# Variants of an antibody Fv against a pentapeptide repeat-containing protein

Target, a pentapeptide repeat-containing protein from Actinomycetes: MIDLPGATRKSFAGLDLRHATLDRRFFKLCDFRGADLRGASLRGVSFGGCDLREADLRDTDLSYATFGPVRTHDPSFGRTDVTGALWQGAVLRGVTAEDVVGWPHEAAM

Starting Fv, numbered sequentially along each chain: VH: QVQLQESGPGLVKPSETLSLTCAVSGYSISRRVPWGWIRQPPGKGLEWIGSILSGGTTDYNPSLKSRVTISVDTSKNQFSLKLSSVTAADTAVYYCAGFLRGGTALDNWGQGTLVTVSS VL: QSVLTQPPSVSAAPGQKVTISCSGSSSDLDWDWVSWYQQLPGTAPKLLIYDANKRPSGIPDRFSGSKSGTSATLGITGLQTGDEADYYCGTRTFKGVTVFGGGTKLEIK

Modelled complex:
């Protein structure tokens, strides 16, 4: 079982993170493009300004996760982007999504 | 063993569209890593043009964004570059490459193909 | 502009060592993501270092990378005539923009 600490400005793009345990970790300005997170435990995780475009979040437990912006000097970035992410089977109870690019209609609660 | 190969016309007239294709072998392009295009004018440095994820999500160099389209064809295991309205300044060796080590570095490059823009 | 700065050239004798610097002032650059590329005359670039200090398989350990603050350094020891090439640093911003340094020509005298 993969256990990642929180991170700032790290890249996990394209990595195989299936069944990882990332509960309550804080990720700030991290790159998760195309990351395979299927079946991961993400309870209470925080994605602040993260690039999650095309991330595979199917069958994740995202209960009480937070997706939101971080303040930057450039107002054109600092928002979490989930455009093209896969959500089928994700548990979204209590999720907070604020100012998120590409938040899907089917993931809205 | 992953291999990338550029193909396309080596000569393009000014104002026309430069069109190149990168064929990938030894790796499924449907894996969700970024695939990129880079160019190098003769005697000069490297310039990133853009990249694409297999689902069609793109990132472009802001200085080129208005003229660039990158696309992917997963059934052919290929991705492509179109650069419109070319001028002599677009003469360069064009490379395709992949970000296969977690998306931070271009770890597999094609051999490059020279495209000359000339009337 | 998010430009990485490298010296235009460096030189050394066979068997010696050199360092090549890569610096930038933009706050959206992440020095943990720096990569280094070798371009032998007439060839495509080749990855030497990724994630600031990691070597791909097949790259000898006489190539090394490091980072400090807003800069990165490529180190080459035991210089060989075959190391005569252009060397580029590169990195990625949070929003997926890839930038390269201007390149450094290594001359072996």
């Amino acid at each position: 079982m993969i256990d990642l600490p929180g991170a700032t400005r790290k890249s996990f793009a394209g990595l195989d993170l299936r069944h990882a345990t990332l509960d309550r970790r804080f990720f700030k300005l991290c790159d998760f493009r195309g990351a395979d997170l299927r079946g991961a435990s993400l309870r209470g995780v925080s994605f602040g300004g993260c690039d999650l475009r095309e991330a595979d979040l199917r069958d994740t437990d995202l209960s009480y996760a937070t997706f939101g912006p971080v303040r930057t000097h450039d107002p054109s970035f600092g928002r979490t982007d989930v455009t093209g992410a896969l959500w089928q089977g994700a548990v979204l109870r209590g999720v907070t999504a604020e100012d998120v690019v590409g938040w899907p209609h089917e993931a809205a609660m | 063993q992953v291999q990338l190969q550029e193909s396309g016309p080596g000569l393009v007239k000014p104002s026309e569209t430069l069109s190149l294709t990168c064929a990938v072998s030894g790796y499924s392009i449907s894996r969700r890593v970024p695939w990129g295009w880079i160019r190098q004018p003769p005697g000069k440095g490297l310039e990133w043009i853009g990249s694409i994820l297999s689902g069609g999500t793109t990132d472009y160099n802001p200085s080129l964004k208005s003229r660039v389209t990158i696309s992917v064809d997963t059934s052919k295991n290929q991705f492509s570059l179109k650069l419109s309205s070319v001028t002599a300044a677009d003469t360069a060796v064009y490379y395709c490459a992949g970000f296969l080590r977690g998306g931070t570095a271009l770890d597999n490059w094609g051999q490059g193909t020279l495209v000359t823009v000339s009337s | 502009q998010s430009v990485l700065t490298q010296p235009p050239s460096v030189s050394a004798a066979p068997g010696q060592k050199v360092t090549i610097s890569c610096s930038g002032s933009s706050s959206d650059l992440d020095w943990d993501w720096v990569s280094w590329y070798q371009q032998l005359p007439g060839t495509a670039p080749k990855l030497l270092i990724y994630d600031a200090n990691k070597r791909p398989s097949g790259i000898p350990d006489r190539f090394s990378g490091s980072k400090s603050g807003t800069s990165a350094t490529l180190g080459i020891t035991g210089l060989q005539t075959g190391d005569e090439a252009d060397y580029y640093c590169g990195t990625r911003t949070f929003k997926g923009v890839t930038v390269f340094g201007g390149g450094t020509k290594l001359e072996i005298k």

Nothing here is assayed; all structures and effects on binding are model predictions.

## Heavy-chain T57Q and D59W, light-chain W33Q

With these three changes, predicted binding drops sharply. Originally, heavy-chain T57 hydrogen-bonds to target E54, heavy-chain D59 forms salt bridges with target R33 and R53, and light-chain W33 lies against target R9, K10 and S11. The variant cannot be placed reliably, and no single change can be blamed. The starting Fv remains the working design.

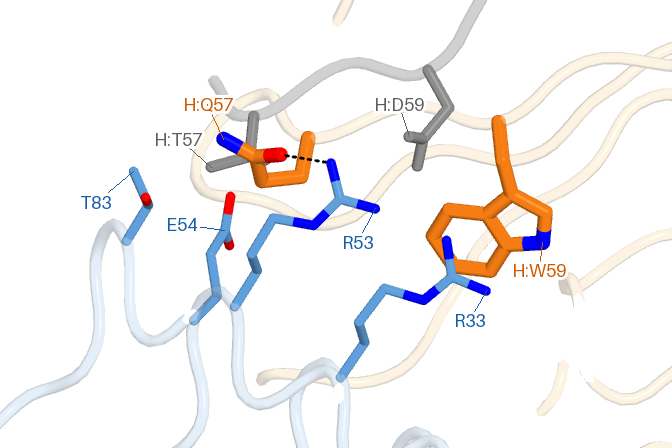
Heavy-chain T57Q and D59W (old side chains gray, new orange) with target R33, R53, E54 and T83 (blue). The close-ups each come from a single predicted structure, whose polar contacts are dashed; the text goes by what most predictions agree on, which may be fewer bonds.

## Heavy-chain L53V, S54R and G56A

This variant's estimated affinity is far below that of the working design. Heavy-chain L53 rests against target R33 and E54, while S54 grazes that glutamate and the G56 backbone hydrogen-bonds to it. Shortening the leucine or crowding the loop may spoil this fit, but the variant has no dependable pose to inspect.

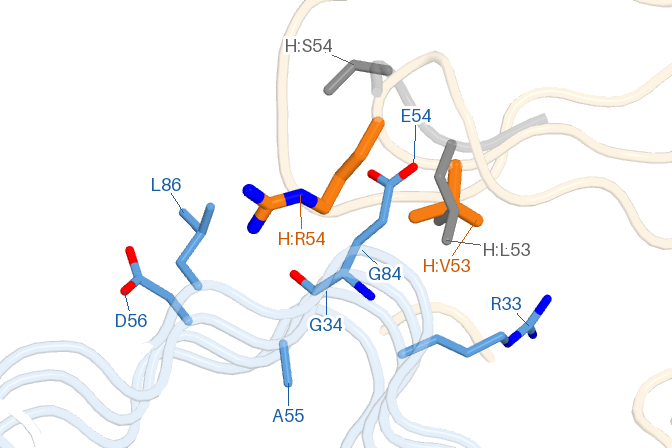
Heavy-chain L53V and S54R overlaid on the earlier pose, with target residues including R33 and E54.

## Heavy-chain G55R

G55R gives essentially no change in predicted binding. The arginine keeps the backbone hydrogen bond to target E54, adds bonds to the backbones of target E54 and G84, and lies against target L86. The cost of ordering a long, flexible side chain may offset these contacts. The change is not adopted here.

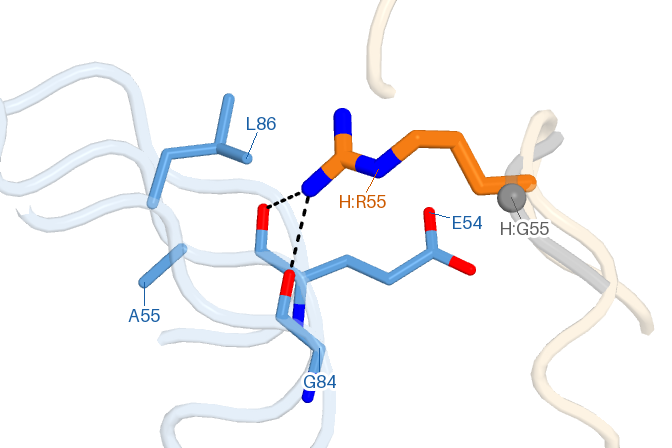
Heavy-chain G55R with target E54, A55, G84 and L86.

## Light-chain K95L

For K95L, the computed effect is a decrease in binding. The lysine lies against target F77, whereas the leucine only brushes target D31 and R33. The pose shifts, and light-chain R92 loses its salt bridge to target D31. Lysine's long, unbranched side chain may help seat this loop.

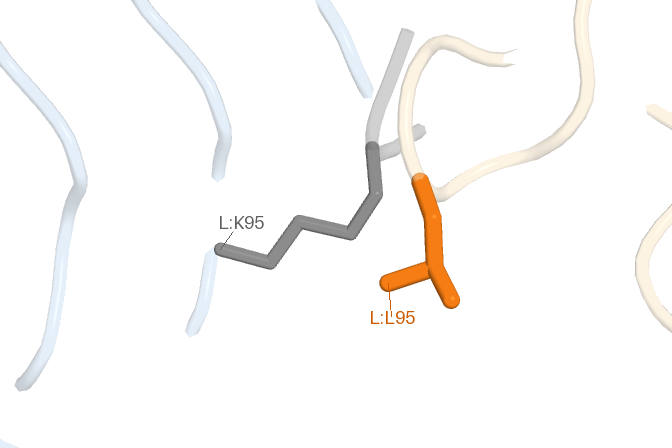
Light-chain K95L, with the old binder overlaid on the new pose and no target residue near enough to draw.

## Heavy-chain G55D and G102V, light-chain F94L

Introducing these changes is expected to loosen binding greatly, and no reliable pose emerges. Beforehand, the heavy-chain G102 backbone hydrogen-bonds to target S11 and A13, and light-chain F94 contacts target L29 and F77. Valine could obstruct that close backbone approach, and heavy-chain D55 could repel target E54, though neither effect is isolated.

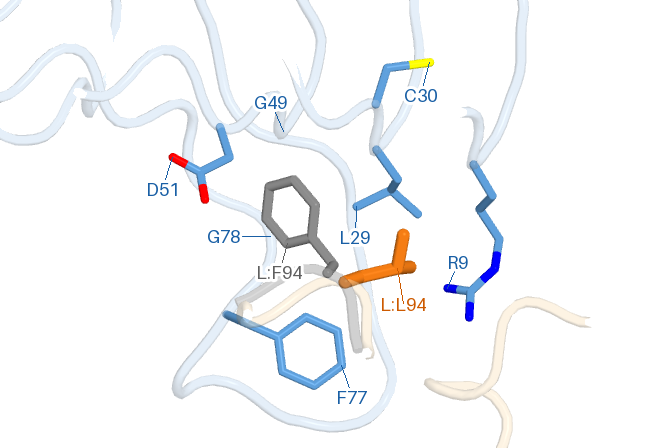
Light-chain F94L overlaid on the earlier pose, with target residues including L29 and F77.

## Heavy-chain T58D and G103V, light-chain R92L

When these changes are made, modelled binding falls steeply. Light-chain R92 gives up the charge that pairs with target D31. Heavy-chain T58 and G103 make only glancing contacts, although valine may need more room than exists beside target S11 and A13. With the pose uncertain, the cause is unresolved.

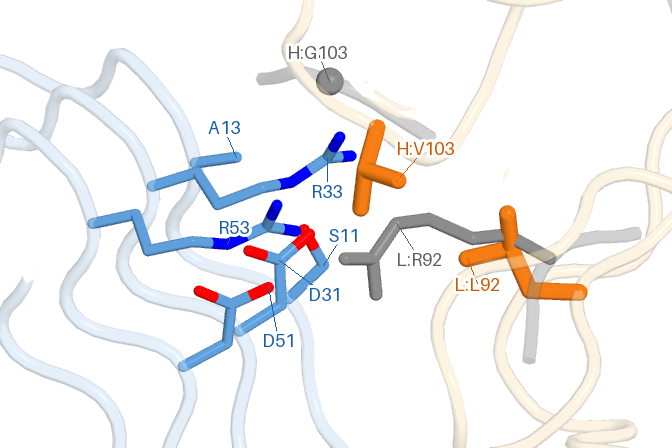
Light-chain R92L and heavy-chain G103V overlaid on the earlier pose, with target residues including S11, A13 and D31.

## Heavy-chain G56E, light-chain D32K

The affinity of this variant is estimated to be much lower than that of the working design, with no trustworthy pose. Light-chain D32 originally forms a salt bridge with target K10, and the heavy-chain G56 backbone bonds to target E54. Both changes would bring like charges together, making repulsion a plausible cause.

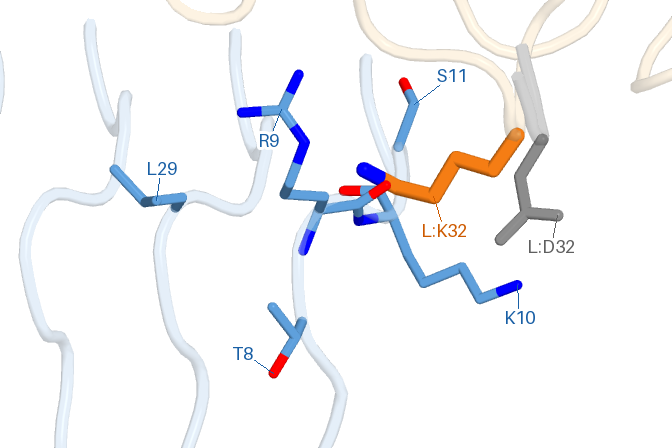
Light-chain D32K overlaid on the earlier pose, with target residues including R9, K10 and S11.

## Heavy-chain D59E, light-chain D28M and R92G

These changes yield a binder predicted to be about equivalent, and are not kept. Heavy-chain E59 retains the salt bridge to target R53 but not R33. Light-chain M28 and G92 make no stable target contact, so the bridge to target D31 disappears. A new backbone hydrogen bond between heavy-chain G103 and target A13 may compensate.

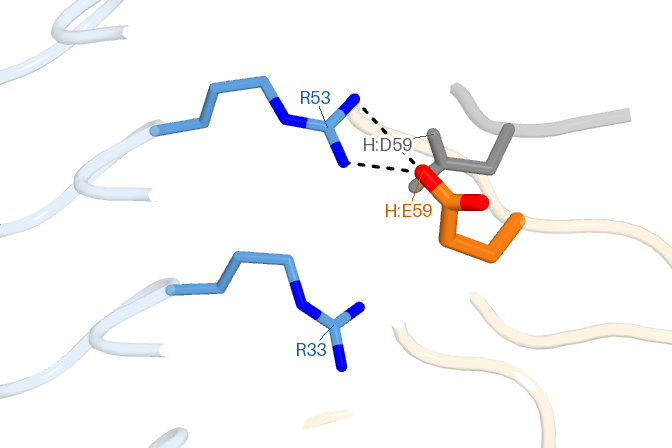
Heavy-chain D59E with target R33 and R53.

## Heavy-chain G55R, light-chain F94I

For this pair, the computed effect is an increase in binding, and both changes enter the working design. Heavy-chain R55 again reaches target E54, G84 and L86. Light-chain I94 keeps contact with target F77 but leaves L29, and light-chain D30 gains a salt bridge to target R9. Because G55R alone is about neutral, F94I appears to supply the gain, by itself or together with the arginine.

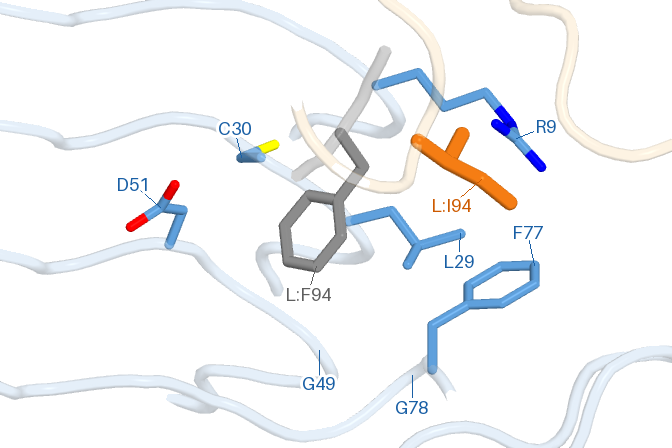
Light-chain F94I with target residues including R9, L29 and F77.

## Heavy-chain R31H and G103S, light-chain R92G

Introducing these changes leaves predicted binding about steady, and they are set aside. Heavy-chain position 31 has little contact to lose, while G103S forfeits a backbone hydrogen bond to target R33. Light-chain R92 now pairs with target D51 but sits near target R33 and R53, so removing it may cancel attraction and repulsion together.

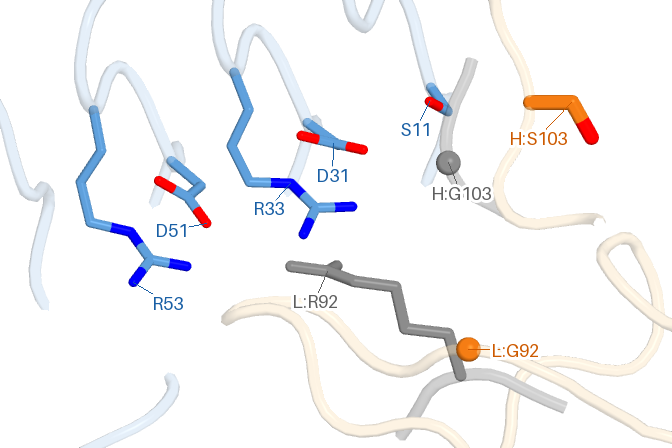
Light-chain R92G and heavy-chain G103S with target S11, D31, R33, D51 and R53.

## Heavy-chain R31K

With R31K, modelled binding stays about where it is. Arginine and lysine both merely graze target G14, consistent with a peripheral position. The working design keeps the arginine.

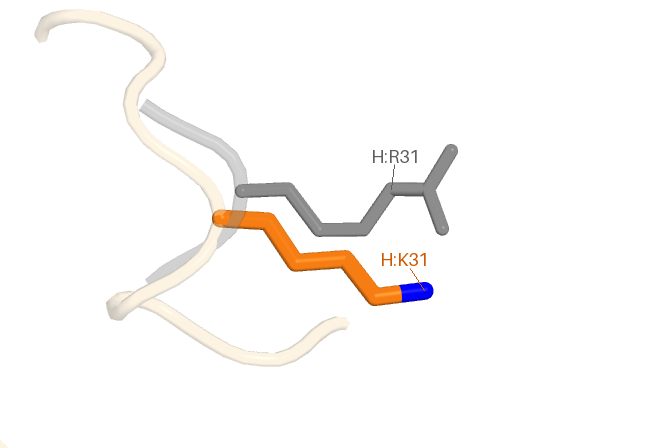
Heavy-chain R31K, with no target residue near enough to draw.

## Heavy-chain T58Q and D59E

This variant's estimated affinity is close to that of the working design, which stands. Heavy-chain Q58, like the threonine, hardly reaches target R53. Heavy-chain E59 preserves the salt bridges to target R33 and R53 despite approaching target D51, suggesting that either acidic side chain serves here.

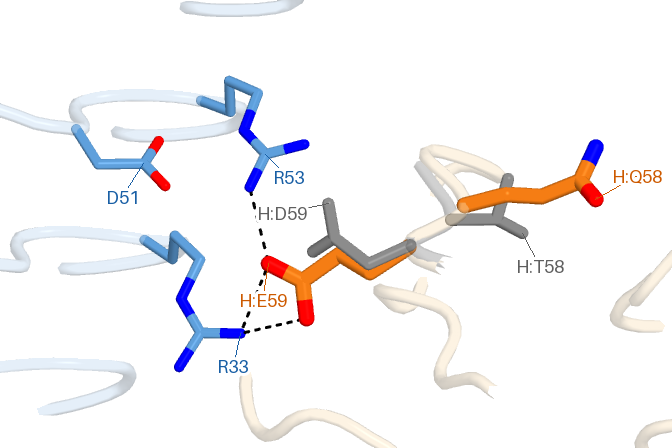
Heavy-chain D59E and T58Q with target R33, D51 and R53.

## Light-chain G96K

G96K gives a better predicted binder and is carried forward. The glycine has no lasting contact with the target, whereas the lysine lies against target D51 and forms a salt bridge with it. The gain probably comes from supplying both the reach and the charge to engage this acidic surface.

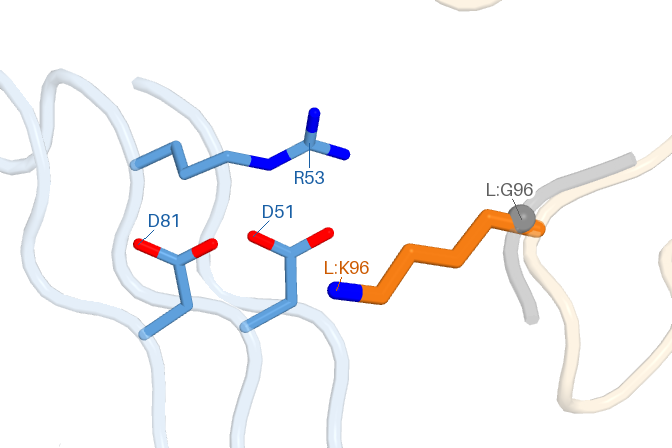
Light-chain G96K with target D51, R53 and D81.

## Heavy-chain D59R

For D59R, the computed effect is a large decrease in binding. The salt bridges to target R33 and R53 give way to a positive charge beside R53, and the bridge between light-chain K95 and target D74 also disappears. The new arginine pairs with target D81, but this apparently cannot repay reversing the charge beside two target arginines.

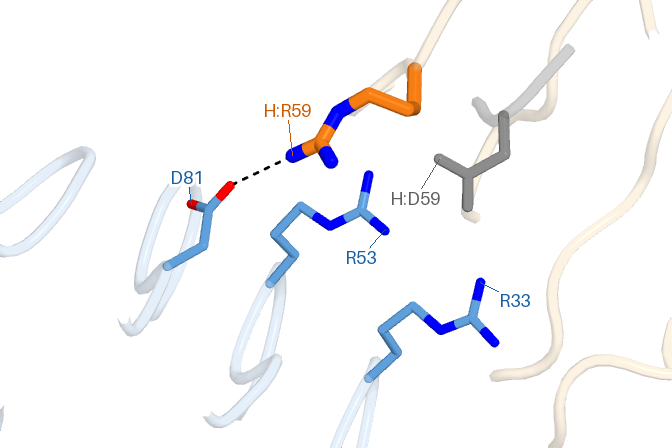
Heavy-chain D59R with target R33, R53 and D81.

## Heavy-chain T57Y, light-chain D30N

Introducing this pair is expected to loosen binding. Heavy-chain Y57 extends to target T83 and G84 but lacks threonine's side-chain hydrogen bond to target E54. Light-chain N30 trades the salt bridge with target R9 for a hydrogen bond to its backbone. Either loss could outweigh the added packing.

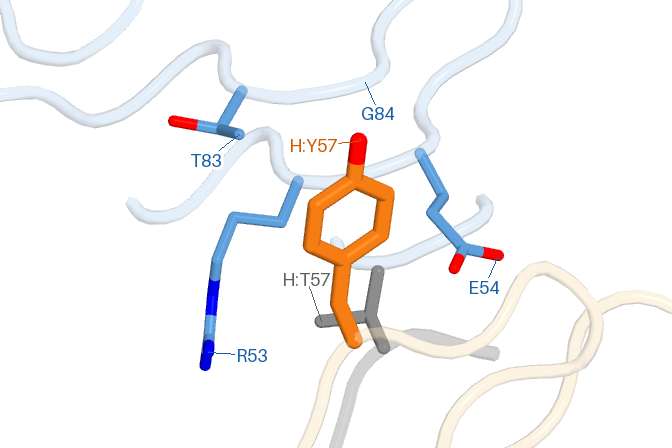
Heavy-chain T57Y with target R53, E54, T83 and G84.

## Heavy-chain V33I, light-chain I94V

With these two changes, predicted binding goes down. Heavy-chain V33 sits against target G14, which the isoleucine only skims. Light-chain I94 by now just brushes target R9, whereas the valine contacts target F77. These small, opposing shifts do not explain the decline.

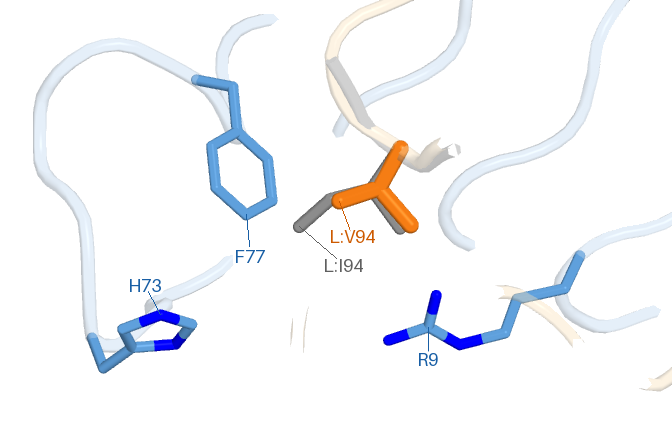
Light-chain I94V with target R9, H73 and F77.

## Heavy-chain P34A, S54P and F99I

This variant's affinity is estimated to be higher than that of the working design, and all three changes are kept. The new side chains scarcely meet the target. However, heavy-chain V33 takes over from P34 against target A13 and also reaches target R33, while heavy-chain L53 gains contact with target R53. The benefit may be indirect, through reshaped loops, and cannot be assigned to one change.

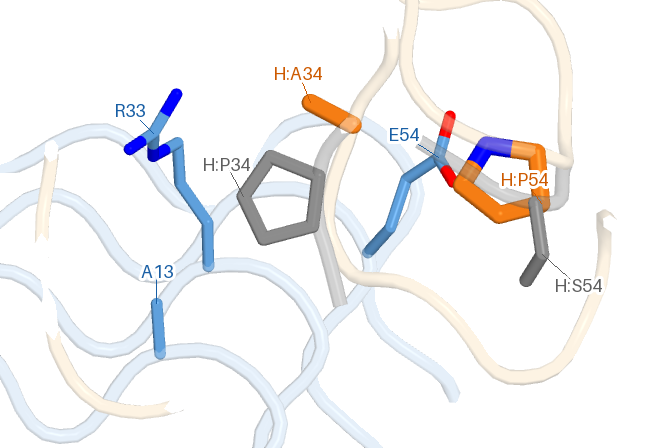
Heavy-chain P34A and S54P with target A13, R33 and E54.

## The resulting design and the target's preferences

The last variant is the best overall and is predicted to bind far better than the starting Fv, with a confidently modelled interface. It carries heavy-chain P34A, S54P, G55R and F99I, and light-chain F94I and G96K.

Final sequence: VH: QVQLQESGPGLVKPSETLSLTCAVSGYSISRRVAWGWIRQPPGKGLEWIGSILPRGTTDYNPSLKSRVTISVDTSKNQFSLKLSSVTAADTAVYYCAGILRGGTALDNWGQGTLVTVSS VL: QSVLTQPPSVSAAPGQKVTISCSGSSSDLDWDWVSWYQQLPGTAPKLLIYDANKRPSGIPDRFSGSKSGTSATLGITGLQTGDEADYYCGTRTIKKVTVFGGGTKLEIK

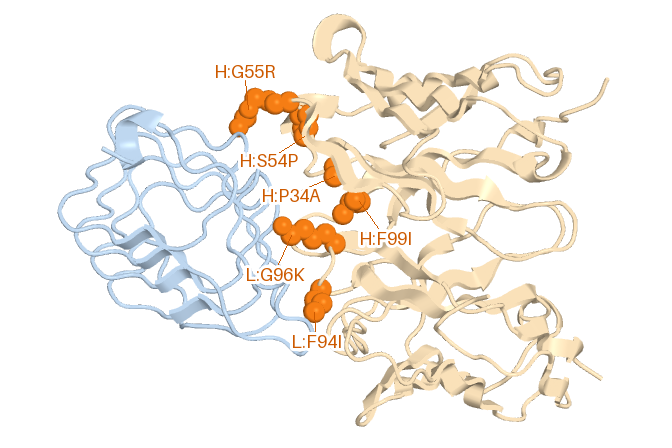
The final complex, with the target pale blue, the binder pale orange and side chains that differ from the start as orange spheres.

On the heavy chain, the predictions favor a loop fitted closely around target R33, R53 and E54. Heavy-chain L53 supplies packing, the backbones of positions 55 to 57 and the T57 hydroxyl supply hydrogen bonds, and position 59 calls for aspartate or glutamate. Small residues appear to suit heavy-chain 102 and 103, whose backbones meet target A13 and S11.

On the light chain, they favor the aromatic W33 against target R9 and K10, the acidic D30 opposite target R9, and isoleucine at 94, at least alongside heavy-chain R55. Lysines suit light-chain 95, which engages target D74 and F77, and 96, which finally lies against target D51 and pairs with target D81. Heavy-chain position 31 is tolerant, and light-chain R92 appears dispensable.

The predictions argue most clearly against arginine at heavy-chain 59 and leucine at light-chain 95. Variants that enlarge heavy-chain G56 or G102, replace heavy-chain T57 or reverse the charge of light-chain D32 also fare poorly, though each of these changes is seen only in combination with others.